# Side-chain replacements in a nanobody against a phage tail terminator

The target is a tail terminator from the Caudoviricetes, the tailed bacteriophages, although this sequence may cover only one domain. The site consists mostly of loops and helices and mixes hydrophobic, polar and charged side chains.

Target sequence: MPTFYTVDRLNLLSQGLVITTQHSGTCTSLLPEQMSVHGHRYLSIDLIAQWCPEDGNGRSAMIELVWELARQQIKPDTPSRLECMFGWRDLDTARTFRGAGEGTIYEVTCDDDSAFKADMNHLDVGGTIMDAATRASAYWMQFPSPRPRWEYLLKLPLTIGPAVD

Starting nanobody: QVQLQESGGGLVQAGGSLRLSCAASGQTRSIVMMGWFRQAPGKEREFVALIFLRSGVTYYADSVQGRFTISRDNAETTVYLQMNSLKPEDTAVYYCAAEVLSDRGGYEFDLYWGQGTQVTVSS

Modelled complex:
């Protein structure tokens, strides 16, 4: 079983903790009924109130909605980003994702069948409708960009391993 | 910018109750979730409870499950921690935290902290 690295920006994790989904309260088939912390974050974002085109603020919430709808059409058997936690295969990539922020990096392990590899470079709603749709398709089809930044969608439940950074 | 102001700490006997409040000000519409952490002397800061402000979904540490309740006001700018059946091991500085949406390259969210409020539970 491969090891992944995940970033705990909220300091919610500890070794041995079992991470699960929680009921989202949605009443639409367009969104998962069970969501991860990631899903609940984005379920909480007001798309209009959070939008700021000058600095791109709020763009990630639009990405999450559009990519989930695209998943349901293109790869419906693939885990939703809103149901998963995220990991990387090497510690330096996880550190780069964390950036200058604080947060603990933990090891997690799961089966290869429980991890979906996708290129983060496609997570961008910029450009035309065609540009965004093309990137959403490429993301779910696992088509690499020229210099891919691979992330892994990790199906829950998972047990948190040791802190390593 | 977001500022957090905690209140409601104090001294209480074991088995008693306290209610902590955390009022957010500034750019509060960008706040996604608020929560409480605590730090006892000589220990690392630990998670206590959180609430996602729009959905109302809550998470609790195992050590406080069933005894503590996190809630929010109607304006979604103040959160409360109702602490019941308090034990001496609940003694700590309690910190309010807010996660704020920010889209800066590799950083999607920023975390803001309050100043902390002391809770002391006597035996």
């Amino acid at each position: 079983m491969p090891t992944f690295y995940t970033v705990d920006r909220l300091n919610l994790l500890s070794q041995g903790l079992v991470i699960t989904t929680q009921h989202s309260g949605t009443c639409t088939s367009l969104l998962p009924e069970q969501m991860s912390v990631h899903g609940h974050r984005y379920l909480s974002i007001d798309l209009i109130a959070q939008w700021c085109p000058e600095d791109g603020n709020g763009r990630s919430a639009m990405i999450e909605l559009v990519w989930e709808l695209a998943r349901q059409q293109i790869k419906p058997d693939t885990p939703s980003r809103l149901e998963c936690m995220f990991g990387w295969r090497d510690l330096d990539t996880a550190r780069t994702f964390r950036g200058a922020g604080e947060g603990t990096i933990y090891e997690v392990t799961c089966d290869d069948d429980s991890a979906f590899k996708a290129d983060m470079n496609h997570l961008d709603v910029g450009g035309t409708i065609m540009d965004a749709a093309t990137r959403a398709s490429a993301y779910w089809m696992q088509f690499p960009s020229p210099r891919p930044r691979w992330e892994y969608l990790l199906k829950l439940p998972l047990t948190i391993g040791p802190a390593v950074d | 910018q977001v500022q957090l102001q905690e209140s409601g700490g104090g001294l209480v006997q074991a088995g008693g109750s306290l209610r902590l409040s955390c009022a957010a000000s500034g750019q509060t519409r960008s706040i996604v979730m608020m929560g409480w952490f605590r730090q006892a002397p000589g220990k690392e800061r630990e998670f206590v409870a959180l609430i996602f402000l729009r959905s109302g979904v809550t998470y609790y540490a195992d050590s406080v499950q069933g005894r503590f309740t996190i809630s929010r006001d109607n304006a979604e700018t103040t959160v409360y921690l109702q602490m019941n059946s308090l034990k001496p091991e609940d003694t700590a500085v309690y910190y309010c935290a807010a996660e704020v949406l920010s889209d800066r390259g590799g950083y999607e969210f920023d975390l803001y902290w309050g100043q902390g409020t002391q809770v002391t539970v006597s035996s």

Numbering is sequential along each chain, without an antibody scheme. All structures and binding effects here are model predictions, and experiments might show otherwise. Each variant is compared with the parent, the best design so far.

## I31T

Binder Ile31, in CDR1, has no steady target contact. With threonine there, the variant is expected to bind about as well as the parent. Thr31 makes no steady contact either, which probably explains the tolerance.

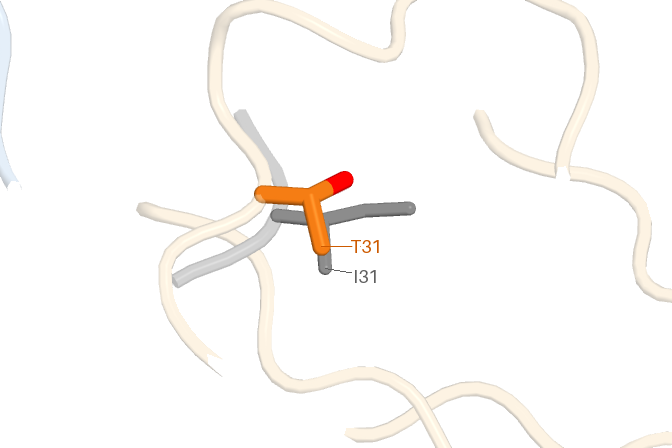
I31T, with no target residue near enough to draw; close-ups show old side chains in gray, new ones in orange and target residues in blue. These views use one predicted model apiece and draw its polar contacts as dashes; the text follows the consensus of the predictions, so the two can differ.

## E99D

In CDR3, Glu99 packs against target Leu10 and Arg41 and forms a salt bridge with that arginine. Shortening it to aspartate leaves predicted binding essentially unchanged. The packing goes but the bridge survives, suggesting that either acid can serve.

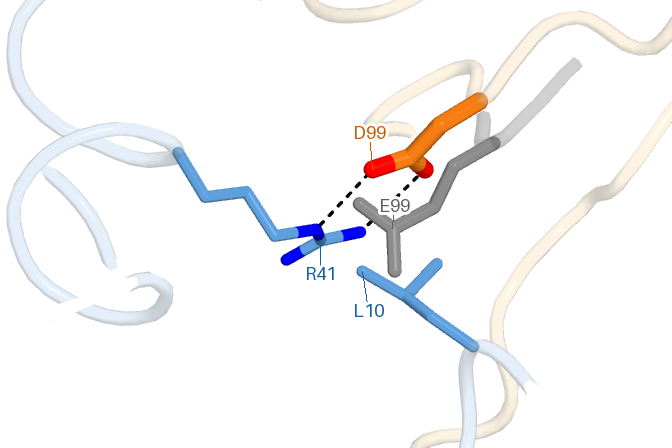
E99D with target Leu10 and Arg41.

## V32L

Val32 of CDR1 rests against target Arg41 and Ile45. The leucine variant is expected to be a weaker binder. Leu32 touches the same residues, so the contacts do not explain the loss; its larger, differently branched side chain may fit less comfortably.

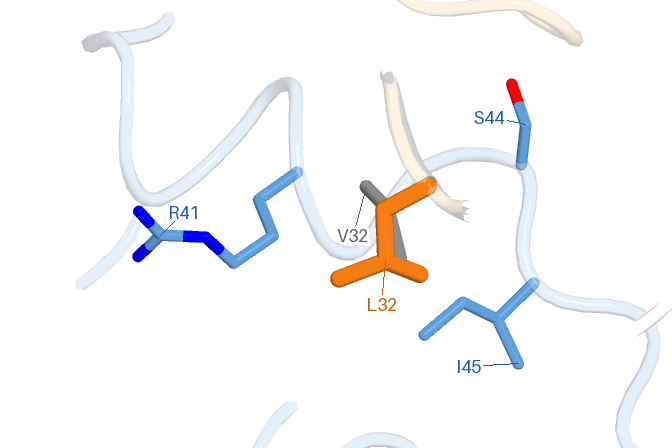
V32L with target Arg41, Ser44 and Ile45.

## M33L+S55I

Met33 in CDR1 packs against target Leu10, while Ser55 in CDR2 only grazes target His40, Leu43 and Ser44. This variant is expected to be a stronger binder and becomes the parent.

Leu33 largely withdraws from Leu10, but Ile55 settles against His40 and Leu43, and binder Tyr59 gains hydrogen bonds to target His40 and the Val37 backbone. Covering this helical surface with a hydrophobic side chain plausibly helps, though neither replacement is tested alone.

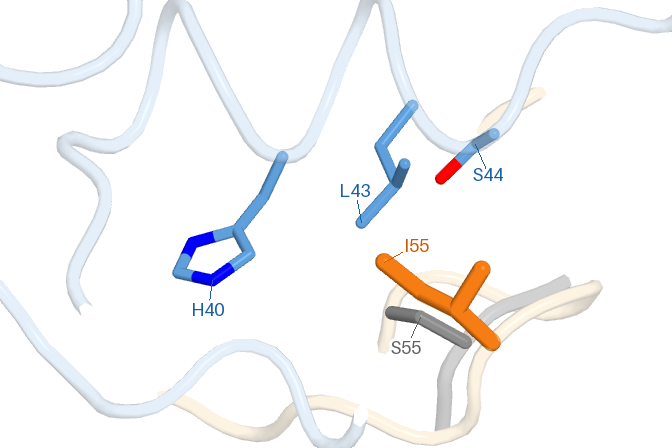
S55I with target His40, Leu43 and Ser44.

## G106Q+L111F

Both positions lie in CDR3. The Gly106 backbone hydrogen-bonds to target Asp55 and Ser60, and Leu111 brushes target Leu10. No real change in binding is predicted, so the parent stays. Gln106 keeps the Asp55 bond and trades Ser60 for the target's Leu123 backbone, while Phe111 packs against Leu10. Added contact need not bring a net gain.

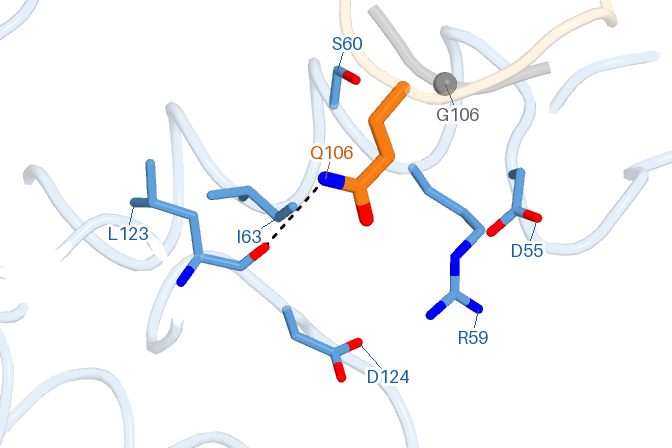
G106Q with nearby target residues, including Asp55, Ser60 and Leu123.

## S30A+F52L

Ser30 in CDR1 lightly touches target Gln50, and Phe52 in CDR2 lies against target His40 and Arg41. A much weaker binder is expected from this pair. The variant cannot be placed confidently on the target, so its contacts are unknown. Losing the aromatic ring, a good partner for histidine and arginine, is the likelier cause, but S30A may contribute.

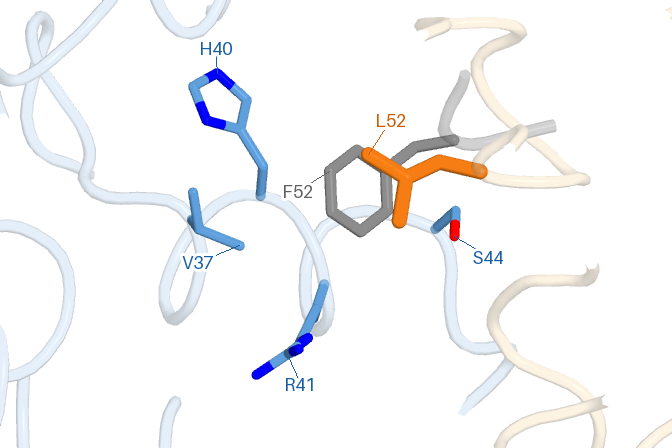
F52L with target Val37, His40, Arg41 and Ser44.

## D103E

Asp103 in CDR3 makes only glancing contact with target Asp55 and Asn57. Glutamate is expected to make the binder neither stronger nor weaker. It keeps the charge and merely skims Asn57, so the extra length seems to find no use.

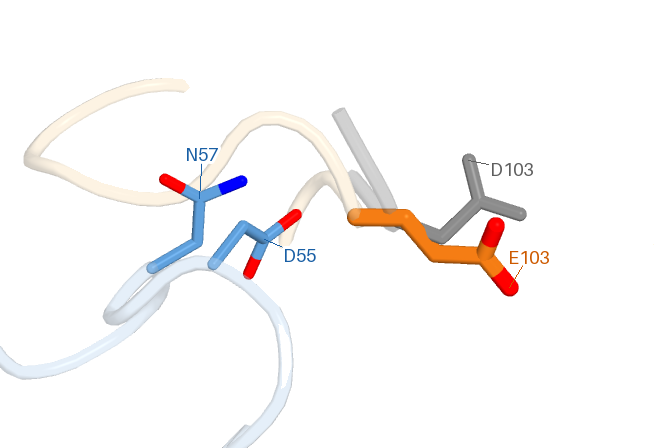
D103E with target Asp55 and Asn57.

## I55Q+Y59E

In CDR2, Ile55 covers target His40 and Leu43. Tyr59 packs against target Gln22, Val37 and His40, hydrogen-bonding to His40 and the Val37 backbone. The variant is expected to be a far weaker binder.

Gln55 still touches Leu43 and bonds to target Ser44 and the His40 backbone, but Glu59 scarcely reaches Gln22 and Val37. Polar groups pay to shed water, and here they probably fail to make up for the lost hydrophobic packing.

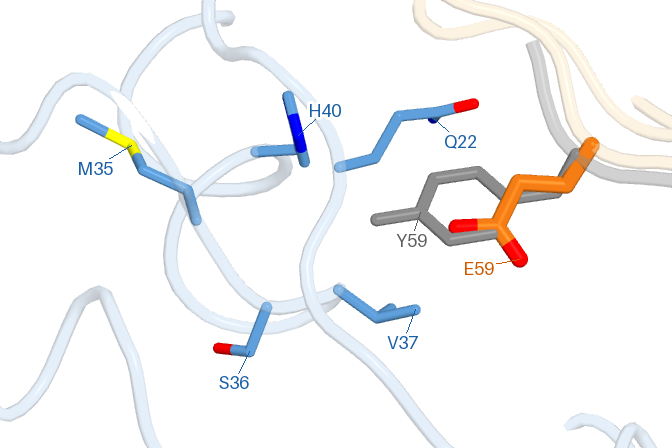
Y59E with the target surface around Gln22, Val37 and His40.

## Y59M

Now Tyr59, with its contacts to target Gln22, Val37 and His40, changes alone. Predicted binding stays level, and the parent is kept. Met59 retains only the packing against Val37, which binder Phe52 now also touches. The tyrosine's hydrogen bonds thus appear dispensable when a flexible hydrophobic side chain covers Val37.

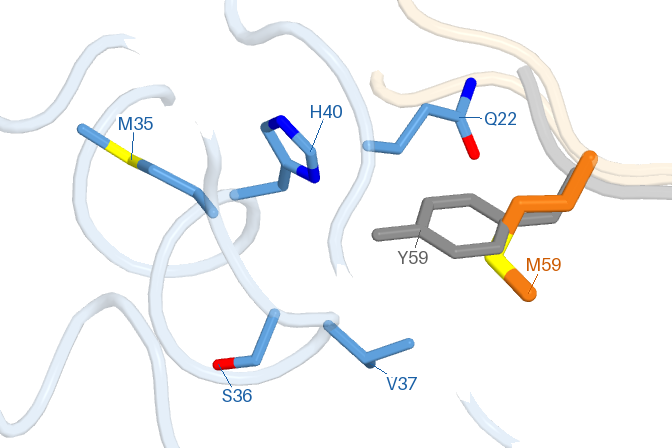
Y59M with the target surface around Gln22, Val37 and His40.

## L101N+E108Q

In CDR3, Leu101 packs against target Ile45, Gln50 and Asn57, whereas Glu108 has no steady partner. Together the replacements are expected to give a stronger binder, and both pass into the new parent.

Asn101 stays against Ile45, forms a backbone-to-backbone hydrogen bond with target Gly56, and bonds to the Asn57 backbone. A small amide may suit this loop's exposed peptide groups. Gln108 makes no steady contact, but removing a charge near an acidic loop could matter too.

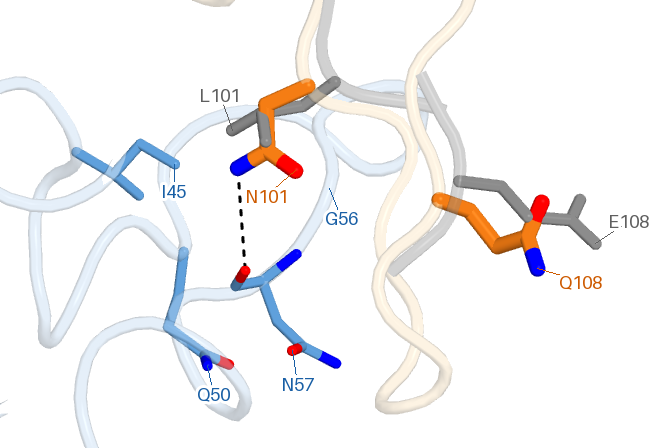
L101N+E108Q with target Ile45, Gln50, Gly56 and Asn57.

## Y59T+Y107N

Tyr59 sits against target Gln22, Val37 and His40. Tyr107 in CDR3 packs against target Tyr42, Ser60, Ile63 and Glu64, hydrogen-bonds to Glu64, and uses its backbone to bond to Arg9 and Ser60. This variant is expected to be a weaker binder.

Thr59 only bonds to Gln22. Asn107 keeps the Arg9 bond and meets target Phe97, but loses the other contacts. Both side chains are probably too short to cover what the rings did.

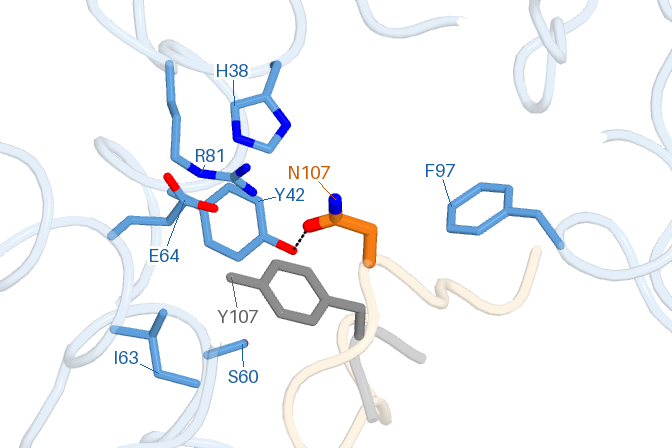
Y107N with nearby target residues, including Tyr42, Ser60, Glu64 and Phe97.

## F52Y+N101D

Phe52 lies against target His40 and Arg41, while Asn101 touches target Ile45 and bonds to the Gly56 and Asn57 backbone. The expected result is a much weaker binder.

Tyr52 keeps its packing and bonds to the Val37 backbone, but binder Tyr59 loses its own bond there. Asp101 retains only Ile45, perhaps because its charge is unwelcome near target Glu54 and Asp55. Either replacement could be responsible.

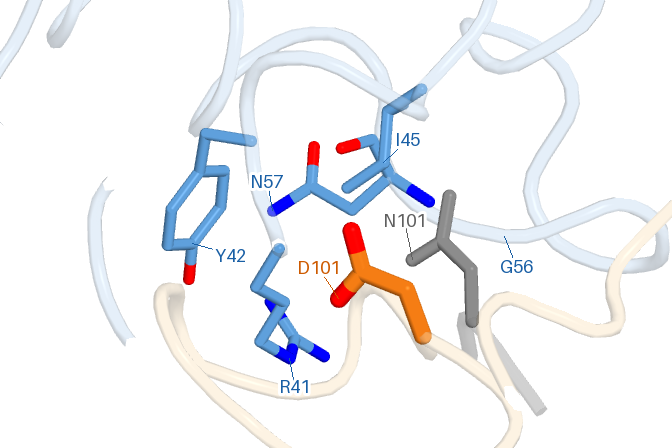
N101D with target Arg41, Tyr42, Ile45, Gly56 and Asn57.

## Y59L+Y107L

Leucines replace Tyr59, beside target Val37 and His40, and Tyr107, beside target Tyr42, Ser60 and Glu64. The variant is expected to be a far weaker binder. Leu59 hardly touches Gln22 and Val37, and Leu107 only grazes Tyr42, Ser60 and Arg81. Hydrophobicity alone seems insufficient without reach and shape. Methionine's tolerance at 59 points toward 107, although leucine may fit poorly at both.

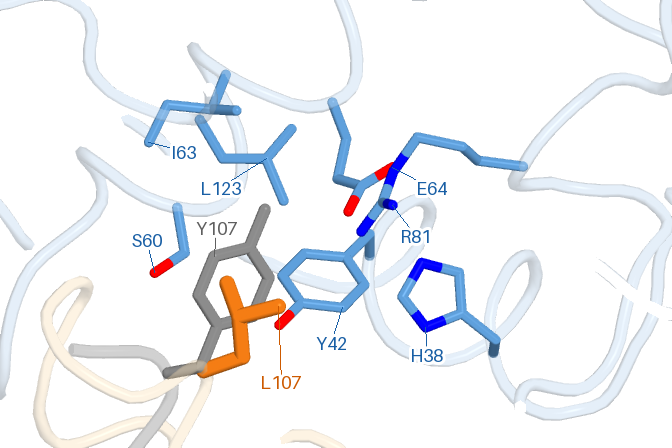
Y107L with nearby target residues, including Tyr42, Ser60, Glu64 and Arg81.

## V57S+F109T

Val57 in CDR2 touches target His40, and Phe109 in CDR3 packs against target Arg41, Tyr42 and Ile45. These replacements are expected to make a much weaker binder. Ser57 keeps touching His40 and hydrogen-bonds to it, but binder Tyr59 loses its bonds to His40 and Val37. Thr109 has no steady contact. The missing ring is a likely cause, though disruption around His40 may add to it.

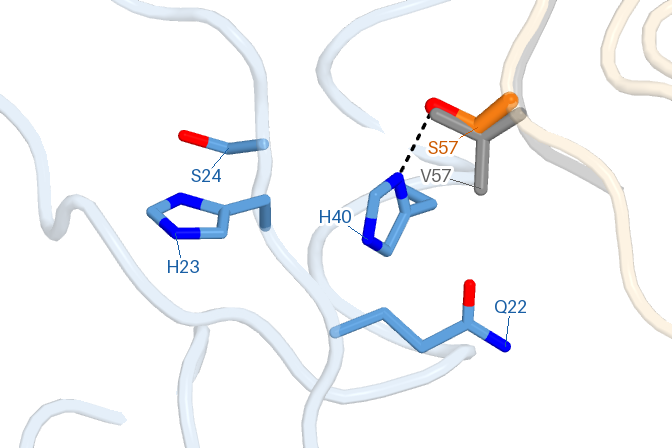
V57S with target Gln22, His23, Ser24 and His40.

## G106D

In the current parent, Gly106 just brushes target Ser60. With aspartate, the variant is expected to be a stronger binder, and it is kept.

Asp106 also only brushes Ser60, so direct contact does not explain the gain. Elsewhere, binder Gln27 bonds to target Glu54, binder Asp103 packs against Ser60, and binder Tyr107 reaches target His38. Aspartate may reposition CDR3 in a way that glutamine, tried alongside L111F, does not.

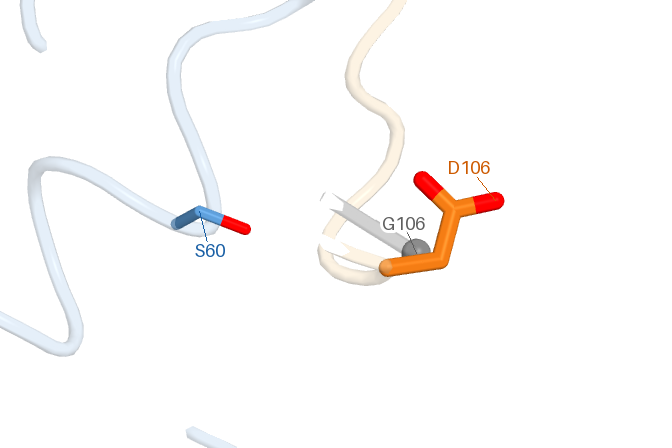
G106D with target Ser60.

## The resulting design

The best design carries M33L+S55I+L101N+G106D+E108Q. It is expected to be a far stronger binder than the starting nanobody, and its interface is predicted with confidence.

Final nanobody: QVQLQESGGGLVQAGGSLRLSCAASGQTRSIVLMGWFRQAPGKEREFVALIFLRIGVTYYADSVQGRFTISRDNAETTVYLQMNSLKPEDTAVYYCAAEVNSDRGDYQFDLYWGQGTQVTVSS

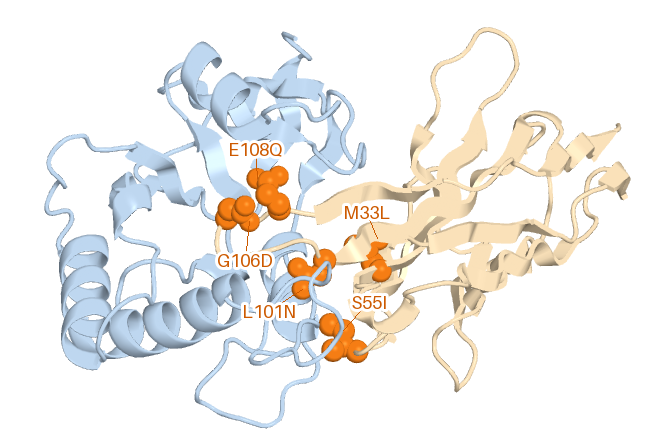
The whole final complex, with the target in pale blue, the binder in pale orange and side chains that differ from the start as orange spheres.

## What this target wants from a binder

The predictions favor hydrophobic and aromatic cover over the target's helical stretch from Val37 to Ser44, supplied by binder Phe52, Ile55, Val57 and Phe109. Position 59 accepts tyrosine or methionine, and position 99 either acid opposite target Arg41. Binder Tyr107 spans target Tyr42, Ser60 and Glu64, while a neutral amide at 101 appears to suit the Gly56 loop. Aspartate is favored at 106. Framework Phe37, Phe47 and CDR2 Leu50 contact target Asn11 or Leu12 but remain untested.

The predictions argue against leucine at 32, against giving up the rings at 52, 107 and 109, and against shorter or charged residues at 59. Tyrosine at 52 with aspartate at 101 is also disfavored. Apart from V32L, these warnings come from paired replacements, so each position's share remains uncertain.